The target was ketosteroid isomerase from an unclassified Haladaptatus.

Target sequence: MDSEVVVRAYYDAIDAHDYETFAGLFAPDVVHYRPDRTIEGRDTLVSFMRDDRPNKETSHELSRIAENGGTTVAEGRLLDADGDVLFAFEDDFSLTDGQITEIRTRTR

Starting nanobody, numbered sequentially along the chain: EVQLVESGGGLVQTGDSLRLSCAASGSTFGIYYWAWFRQAPGKQRELVARVKRSGSTKYADFAKVRFTISRDTAKQTVYLQMSSLRPEDTAVYYCAVSAYDQRYWGQGTQVTVSS

Modelled complex:
Amino acid sequence: MDSEVVVRAYYDAIDAHDYETFAGLFAPDVVHYRPDRTIEGRDTLVSFMRDDRPNKETSHELSRIAENGGTTVAEGRLLDADGDVLFAFEDDFSLTDGQITEIRTRTR
Amino acid sequence: EVQLVESGGGLVQTGDSLRLSCAASGSTFGIYYWAWFRQAPGKQRELVARVKRSGSTKYADFAKVRFTISRDTAKQTVYLQMSSLRPEDTAVYYCAVSAYDQRYWGQGTQVTVSS
């Protein structure tokens, strides 16, 4: 399973509000290190993305996906419904057996 | 971590003006959304006005003519200029900002408009 395919599915599922597909991308014990918090566990991450984001009418505009030493790095910008940039991001994904086990997010 | 402190509230008469201020401190560089909300007793908190980093503004219908949101980026401060105040504007006014996936709220400042 291609890591780029999984990483693109991650952003596509978020933007489509397809949280069943989203949940299927993760190992049960996935950890997401975010600038504001650390989220541990698939169920918690899915619940946060479904229920707790301050703005869910957003889209990810990806500029680059690259594999680097066992991780996959995605760079892009988060846009609101009007197309205005909310922030730029870099996400580092670690995968095992085609499932995401760790995400590290930085913002610019 | 963003901390917000509102000021400028108080007791005023119908027809008066007030300027509310909200100073942001902490990790303020990443803020992209500034807003004022209000909550009257027994009511849900409602948007009054917001401004985005682009300068784009949005106002609730009751605020479009009488209220103006603005920012002083050098001071990390957002303002709400309120004019022609009415008793129905009586509420606690809350400053809010968004940075990354987090919204931060101030403690609120009371505005009371007497008839």

All structures here are predictions, and every outcome was computed from their interfaces rather than measured.

The first variant changed G to N at position 30 in CDR1, S to N at 56 in CDR2, and D to E at 101 and Q to R at 102 in CDR3. G30 and S56 had no steady contacts, D101 formed a salt bridge with target R34 and packed against target R53, and Q102 hydrogen-bonded to target R37. It scored above the start and became the running best. E101 kept both contacts and also reached target P54 and F87, while N30 and N56 grazed target T107 and D84. Glutamate's extra reach may have outweighed placing R102 beside the like-charged R37, though no substitution was isolated.

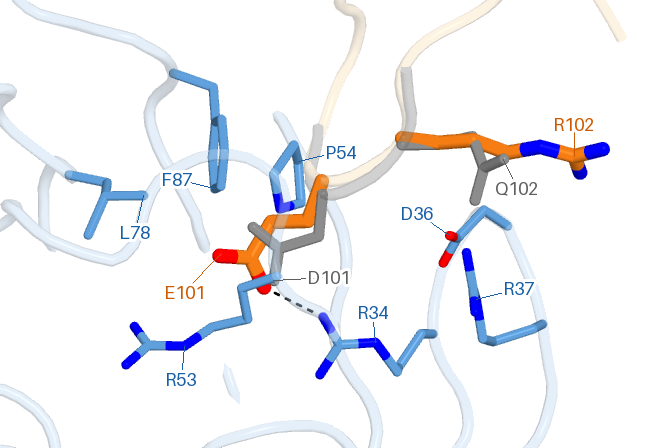
D to E at 101 and Q to R at 102 near target R34, R37 and F87, with old side chains gray, new ones orange and target residues blue. Each close-up shows one of several predicted models, with close polar atoms joined by dashes; the description keeps to bonds found in a majority of the models.

Next came N to F at position 30, Y to I at 32, S to T at 54 and Y to P at 100. N30 and S54 had only brushed the target, but Y32 rested on its L86 and F87, and Y100 lay across its R34, P35, D36, F87, T105 and T107. The variant scored far below the running best and could not be placed reliably. Replacing both tyrosines plausibly removed much of the packing.

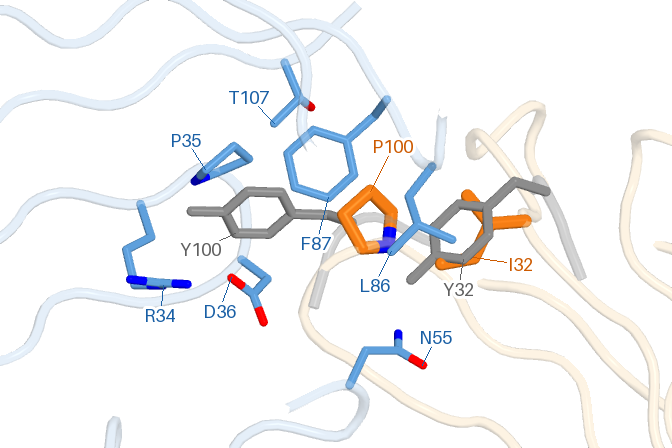
Y to P at 100 and Y to I at 32, with target P35, L86 and F87.

Both tyrosines changed again, Y to L at position 32 and Y to F at 100, alongside R to Y at 50 and S to F at 54, whose original side chains skimmed target D82 and D84. This fell far below the running best, with no dependable pose. Aromatic rings may make poor neighbours for those aspartates.

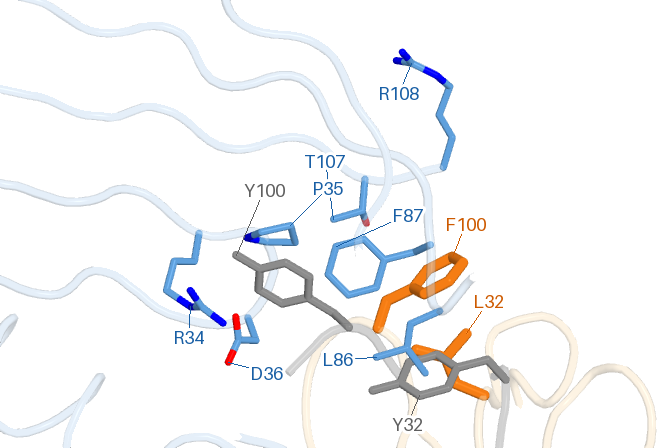
Y to F at 100 and Y to L at 32, with target P35, L86 and F87.

A single substitution, Y to H at position 100, altered the ring lying between target P35, F87 and T107. The result was far below the running best, and the binder's placement became uncertain. Histidine is probably too polar for that patch.

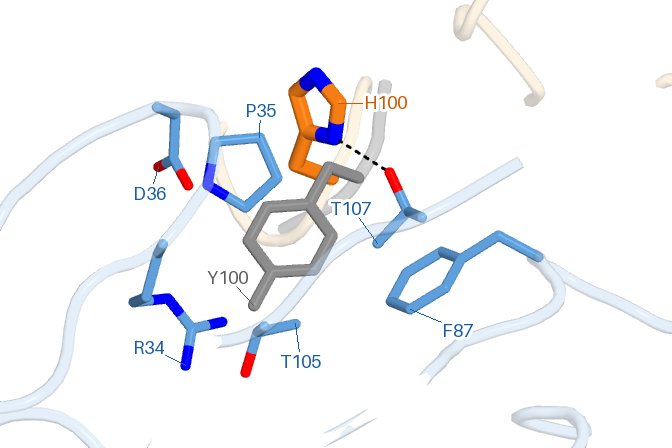
Y to H at 100, with target P35, F87 and T107.

The following variant combined N to L at position 30, K to Y at 52, R to V at 53 and N to Y at 56. The asparagines were peripheral, whereas K52 formed salt bridges with target D80, D82 and D84, and binder R53 hydrogen-bonded to the backbone of target L86. It scored far below the running best, without a convincing pose. Stripping two positive charges from beside an acidic cluster was a likely cause.

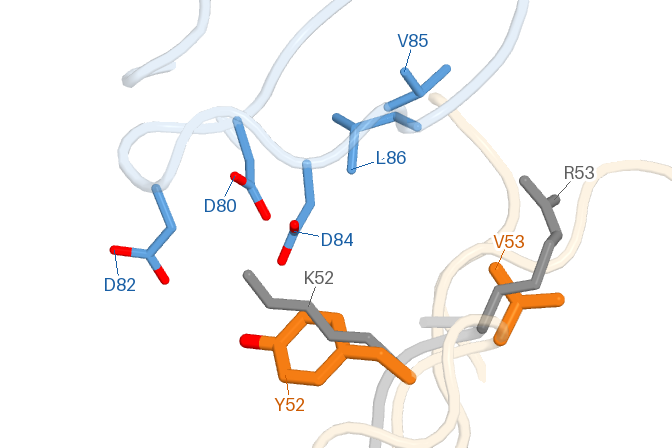
K to Y at 52 and R to V at 53, laid onto the earlier pose near target D80, D82, D84 and L86.

R to Y at position 53 was then paired with Y to F at 100, changing the partner of target L86's backbone and the ring against target F87. The pair landed far below the running best and left the complex ill defined. Losing either the guanidinium or the hydroxyl could have mattered.

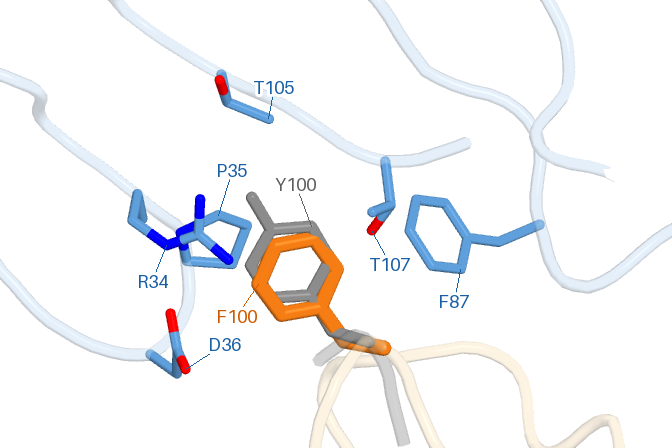
Y to F at 100, with target R34, P35 and F87.

S to V at position 98 replaced a CDR3 residue with no steady target contact. This variant scored above the running best and took its place. V98 packed on target P54, which E101 stopped touching. Valine's methyl groups presumably suited the nonpolar proline ring better than a hydroxyl did.

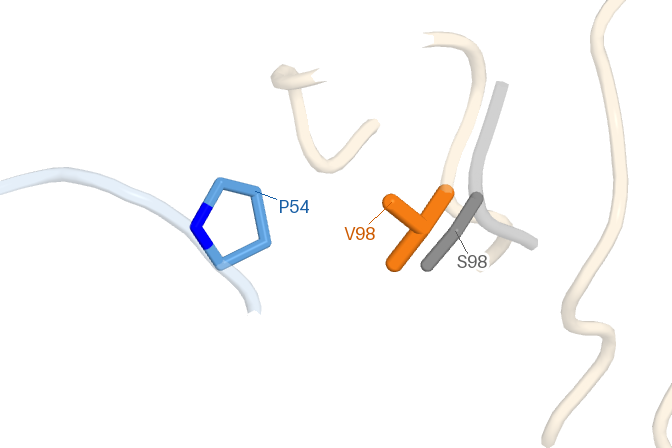
S to V at 98, with target P54.

In CDR2, S to D at position 54 changed a serine that by now hydrogen-bonded to target D84. It scored below the running best. The new carboxylate sat close to D84, apparently trading a hydrogen bond for repulsion.

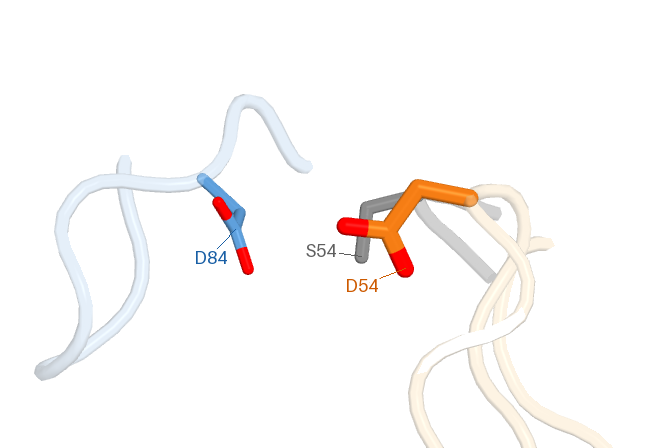
S to D at 54, with target D84.

K to R at position 52 exchanged the lysine bridging target D80, D82 and D84 for another base. The variant came in far below the running best. R52 held only D80, although E101 regained target P54. Lysine's compact ammonium group seemed to fit among three carboxylates better than a broad, flat guanidinium.

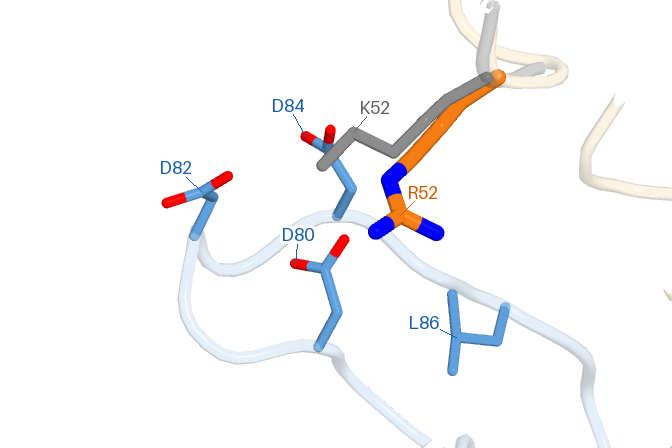
K to R at 52, with target D80, D82 and D84.

Another variant carried N to S at position 30, V to A at 98, Y to H at 100 and E to D at 101. N30 had grazed target T107, V98 covered target P54, and Y100 and E101 both engaged target R34 and F87. It scored far below the running best, with no settled pose. The histidine, already costly alone, may have been enough.

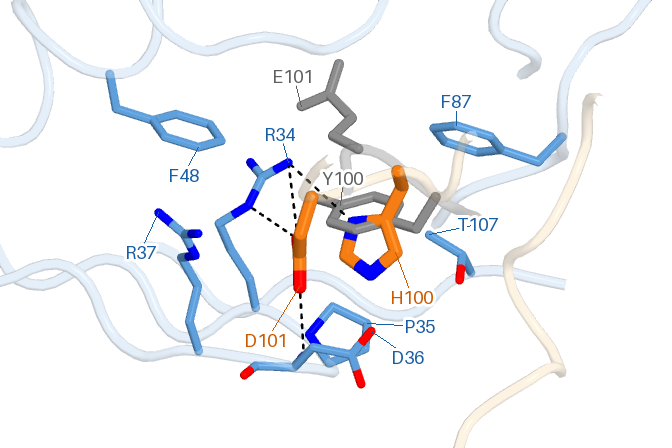
Y to H at 100 and E to D at 101, with target R34, P35 and F87.

Y to D at position 32, V to T at 98, Y to M at 100 and E to F at 101 together altered the packing on target L86, F87 and P54 and the salt bridge to target R34. The outcome lay far below the running best, and no trustworthy complex emerged. Too many contacts changed to single one out.

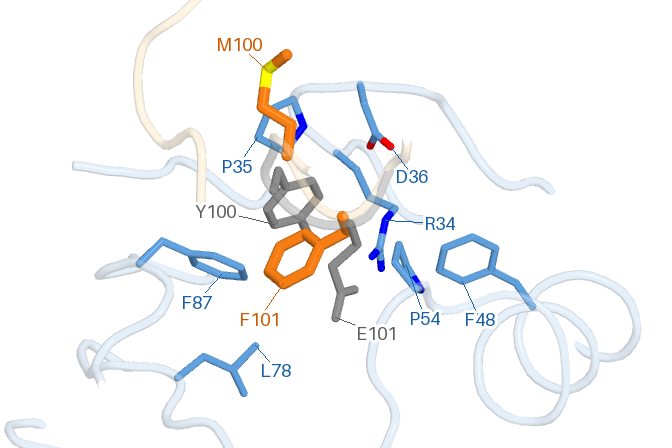
E to F at 101 and Y to M at 100, laid onto the earlier pose near target R34, P54 and F87.

A to R at position 99 came with Y to L at 100. A99 had no steady contact, while Y100 hydrogen-bonded to target R34 and covered the patch around P35 and F87. Scoring above the running best, this variant was carried forward. L100 packed on target P35, D36, F87 and T107 and made backbone hydrogen bonds to target R34 and R37; R99 only skimmed D36. In CDR1, Y32 left target F87 and hydrogen-bonded to D80, and N30 bonded to the backbone of target R108. A smaller, still hydrophobic side chain may have let the loops reseat, though the two substitutions were not separated.

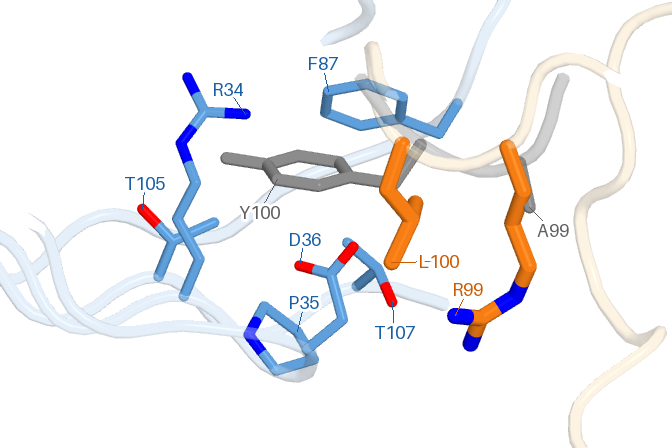
Y to L at 100 and A to R at 99, with target R34, D36 and F87.

K to R at position 52 returned with R to Y at 102. K52 still bridged the three aspartates, and R102 packed against target R37 despite their like charges. This scored far below the running best. Y102 packed on target D36, R37 and F48, and R99 gained a salt bridge to D36, but R52 missed target D84, and N30 and Y32 lost their new hydrogen bonds. Given its result alone, R52 was the likelier cause.

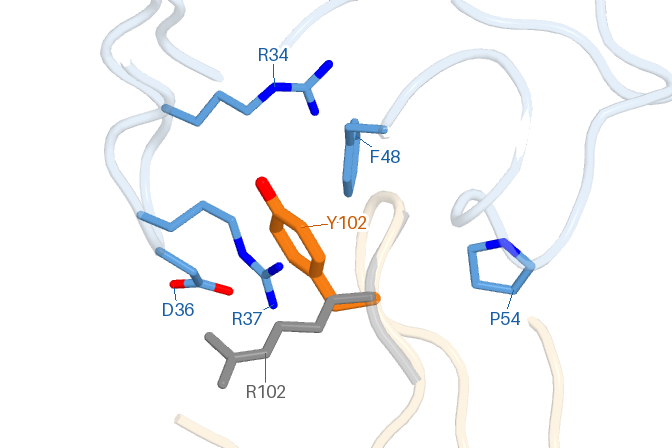
R to Y at 102, with target D36, R37 and F48.

Then came Y to W at position 32, R to K at 53, S to N at 54 and E to D at 101. The original residues had bonded, respectively, to target D80, the V85 and L86 backbone, D84, and R34 and R37. The variant dropped far below the running best and lacked a reliable pose. These polar contacts may depend on exact side-chain reach, which even conservative substitutions alter.

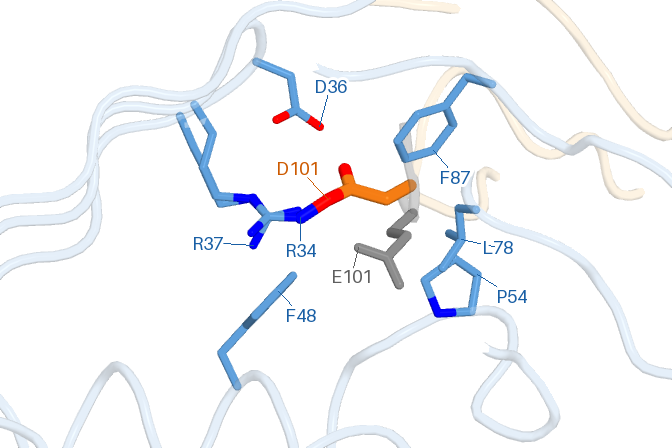
E to D at 101, with target R34, R37 and F87.

F to W at position 29, Y to S at 32, E to W at 101 and R to L at 103 replaced residues touching target R108, D80, R34 and P54, respectively. Together they scored far below the running best, with the placement unresolved. Serine probably could not span Y32's contacts, and tryptophan had no charge to offer R34.

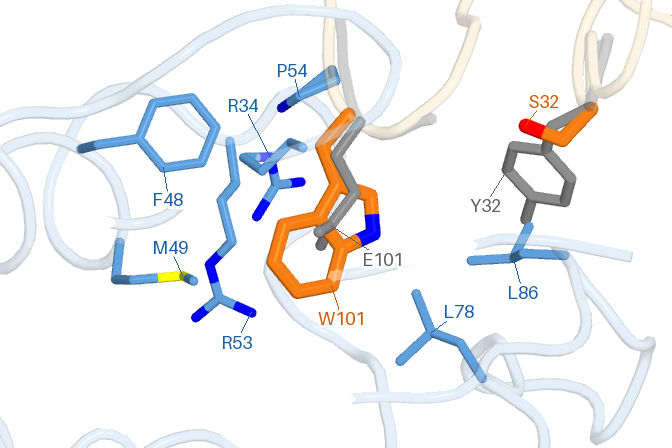
E to W at 101 and Y to S at 32, with target R34, L78 and L86.

A further variant made S to D at position 54, N to R at 56, R to D at 99 and Y to N at 104. S54 and N56 had hydrogen-bonded to target D84, while R99 brushed target D36 and Y104 hydrogen-bonded to it. It fell far below the running best, yielding no credible pose. Each new aspartate would have faced a target aspartate, which suggests repulsion.

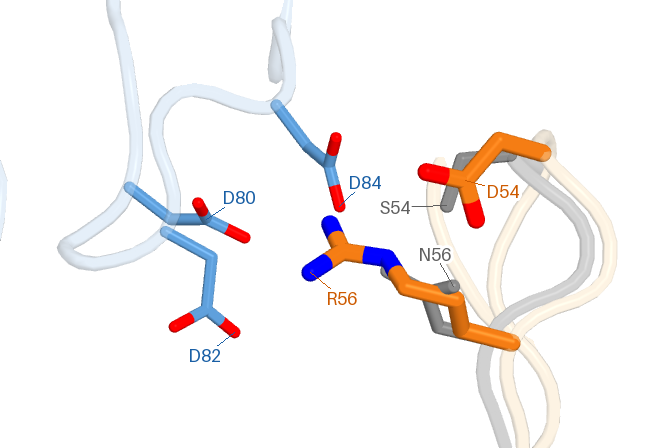
N to R at 56 and S to D at 54, laid onto the earlier pose near target D80, D82 and D84.

S to A at position 54, L to I at 100, E to T at 101 and R to E at 103 changed the residues meeting target D84, P35, R34 and P54, respectively. The combination scored far below the running best and could not be positioned with confidence. Forfeiting both the D84 hydrogen bond and the R34 salt bridge may explain it.

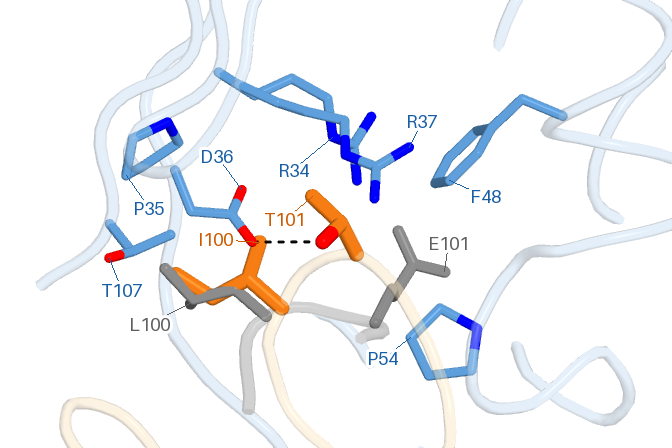
E to T at 101 and L to I at 100, with target R34, P35 and R37.

R to Y at position 103 replaced an arginine that packed on target P54. This scored above the running best and was kept. Y103 touched the same proline, so the contacts alone did not explain the gain, although aromatic rings often stack well on proline.

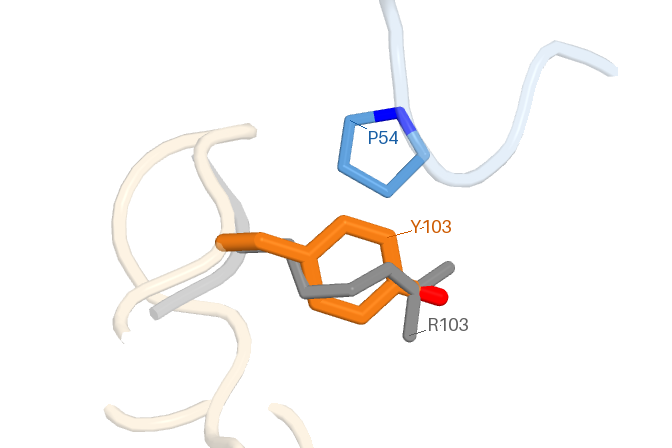
R to Y at 103, with target P54.

That variant was the best overall, scoring far above the start with a confidently predicted interface. It carried N30, N56, V98, R99, L100, E101, R102 and Y103.

Final sequence: EVQLVESGGGLVQTGDSLRLSCAASGSTFNIYYWAWFRQAPGKQRELVARVKRSGNTKYADFAKVRFTISRDTAKQTVYLQMSSLRPEDTAVYYCAVVRLERYYWGQGTQVTVSS

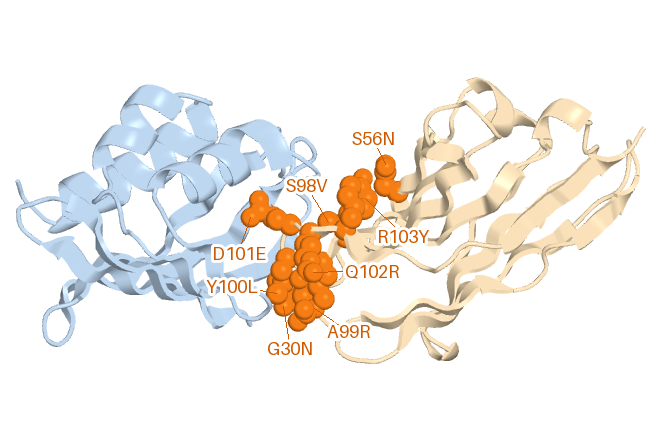
The final complex, with the target pale blue, the binder pale orange and side chains that differ from the start as orange spheres.

For this target, the predictions favor lysine at binder position 52 against the acidic D80, D82 and D84 loop, supported by a small hydrogen-bond donor at 54 and, less directly tested, Y32 reaching target D80 and L86 and binder R53 reaching the target backbone. In CDR3 they favor a hydrophobic residue at 100, leucine in the best design, against target P35, F87 and T107, and glutamate at 101 paired with target R34. Target P54 is best met by valine at 98 and tyrosine at 103. They disfavor arginine at 52, an acid at 54 and histidine at 100, and every variant that replaced Y32, binder R53 or E101 scored far below the running best, though always with other substitutions present.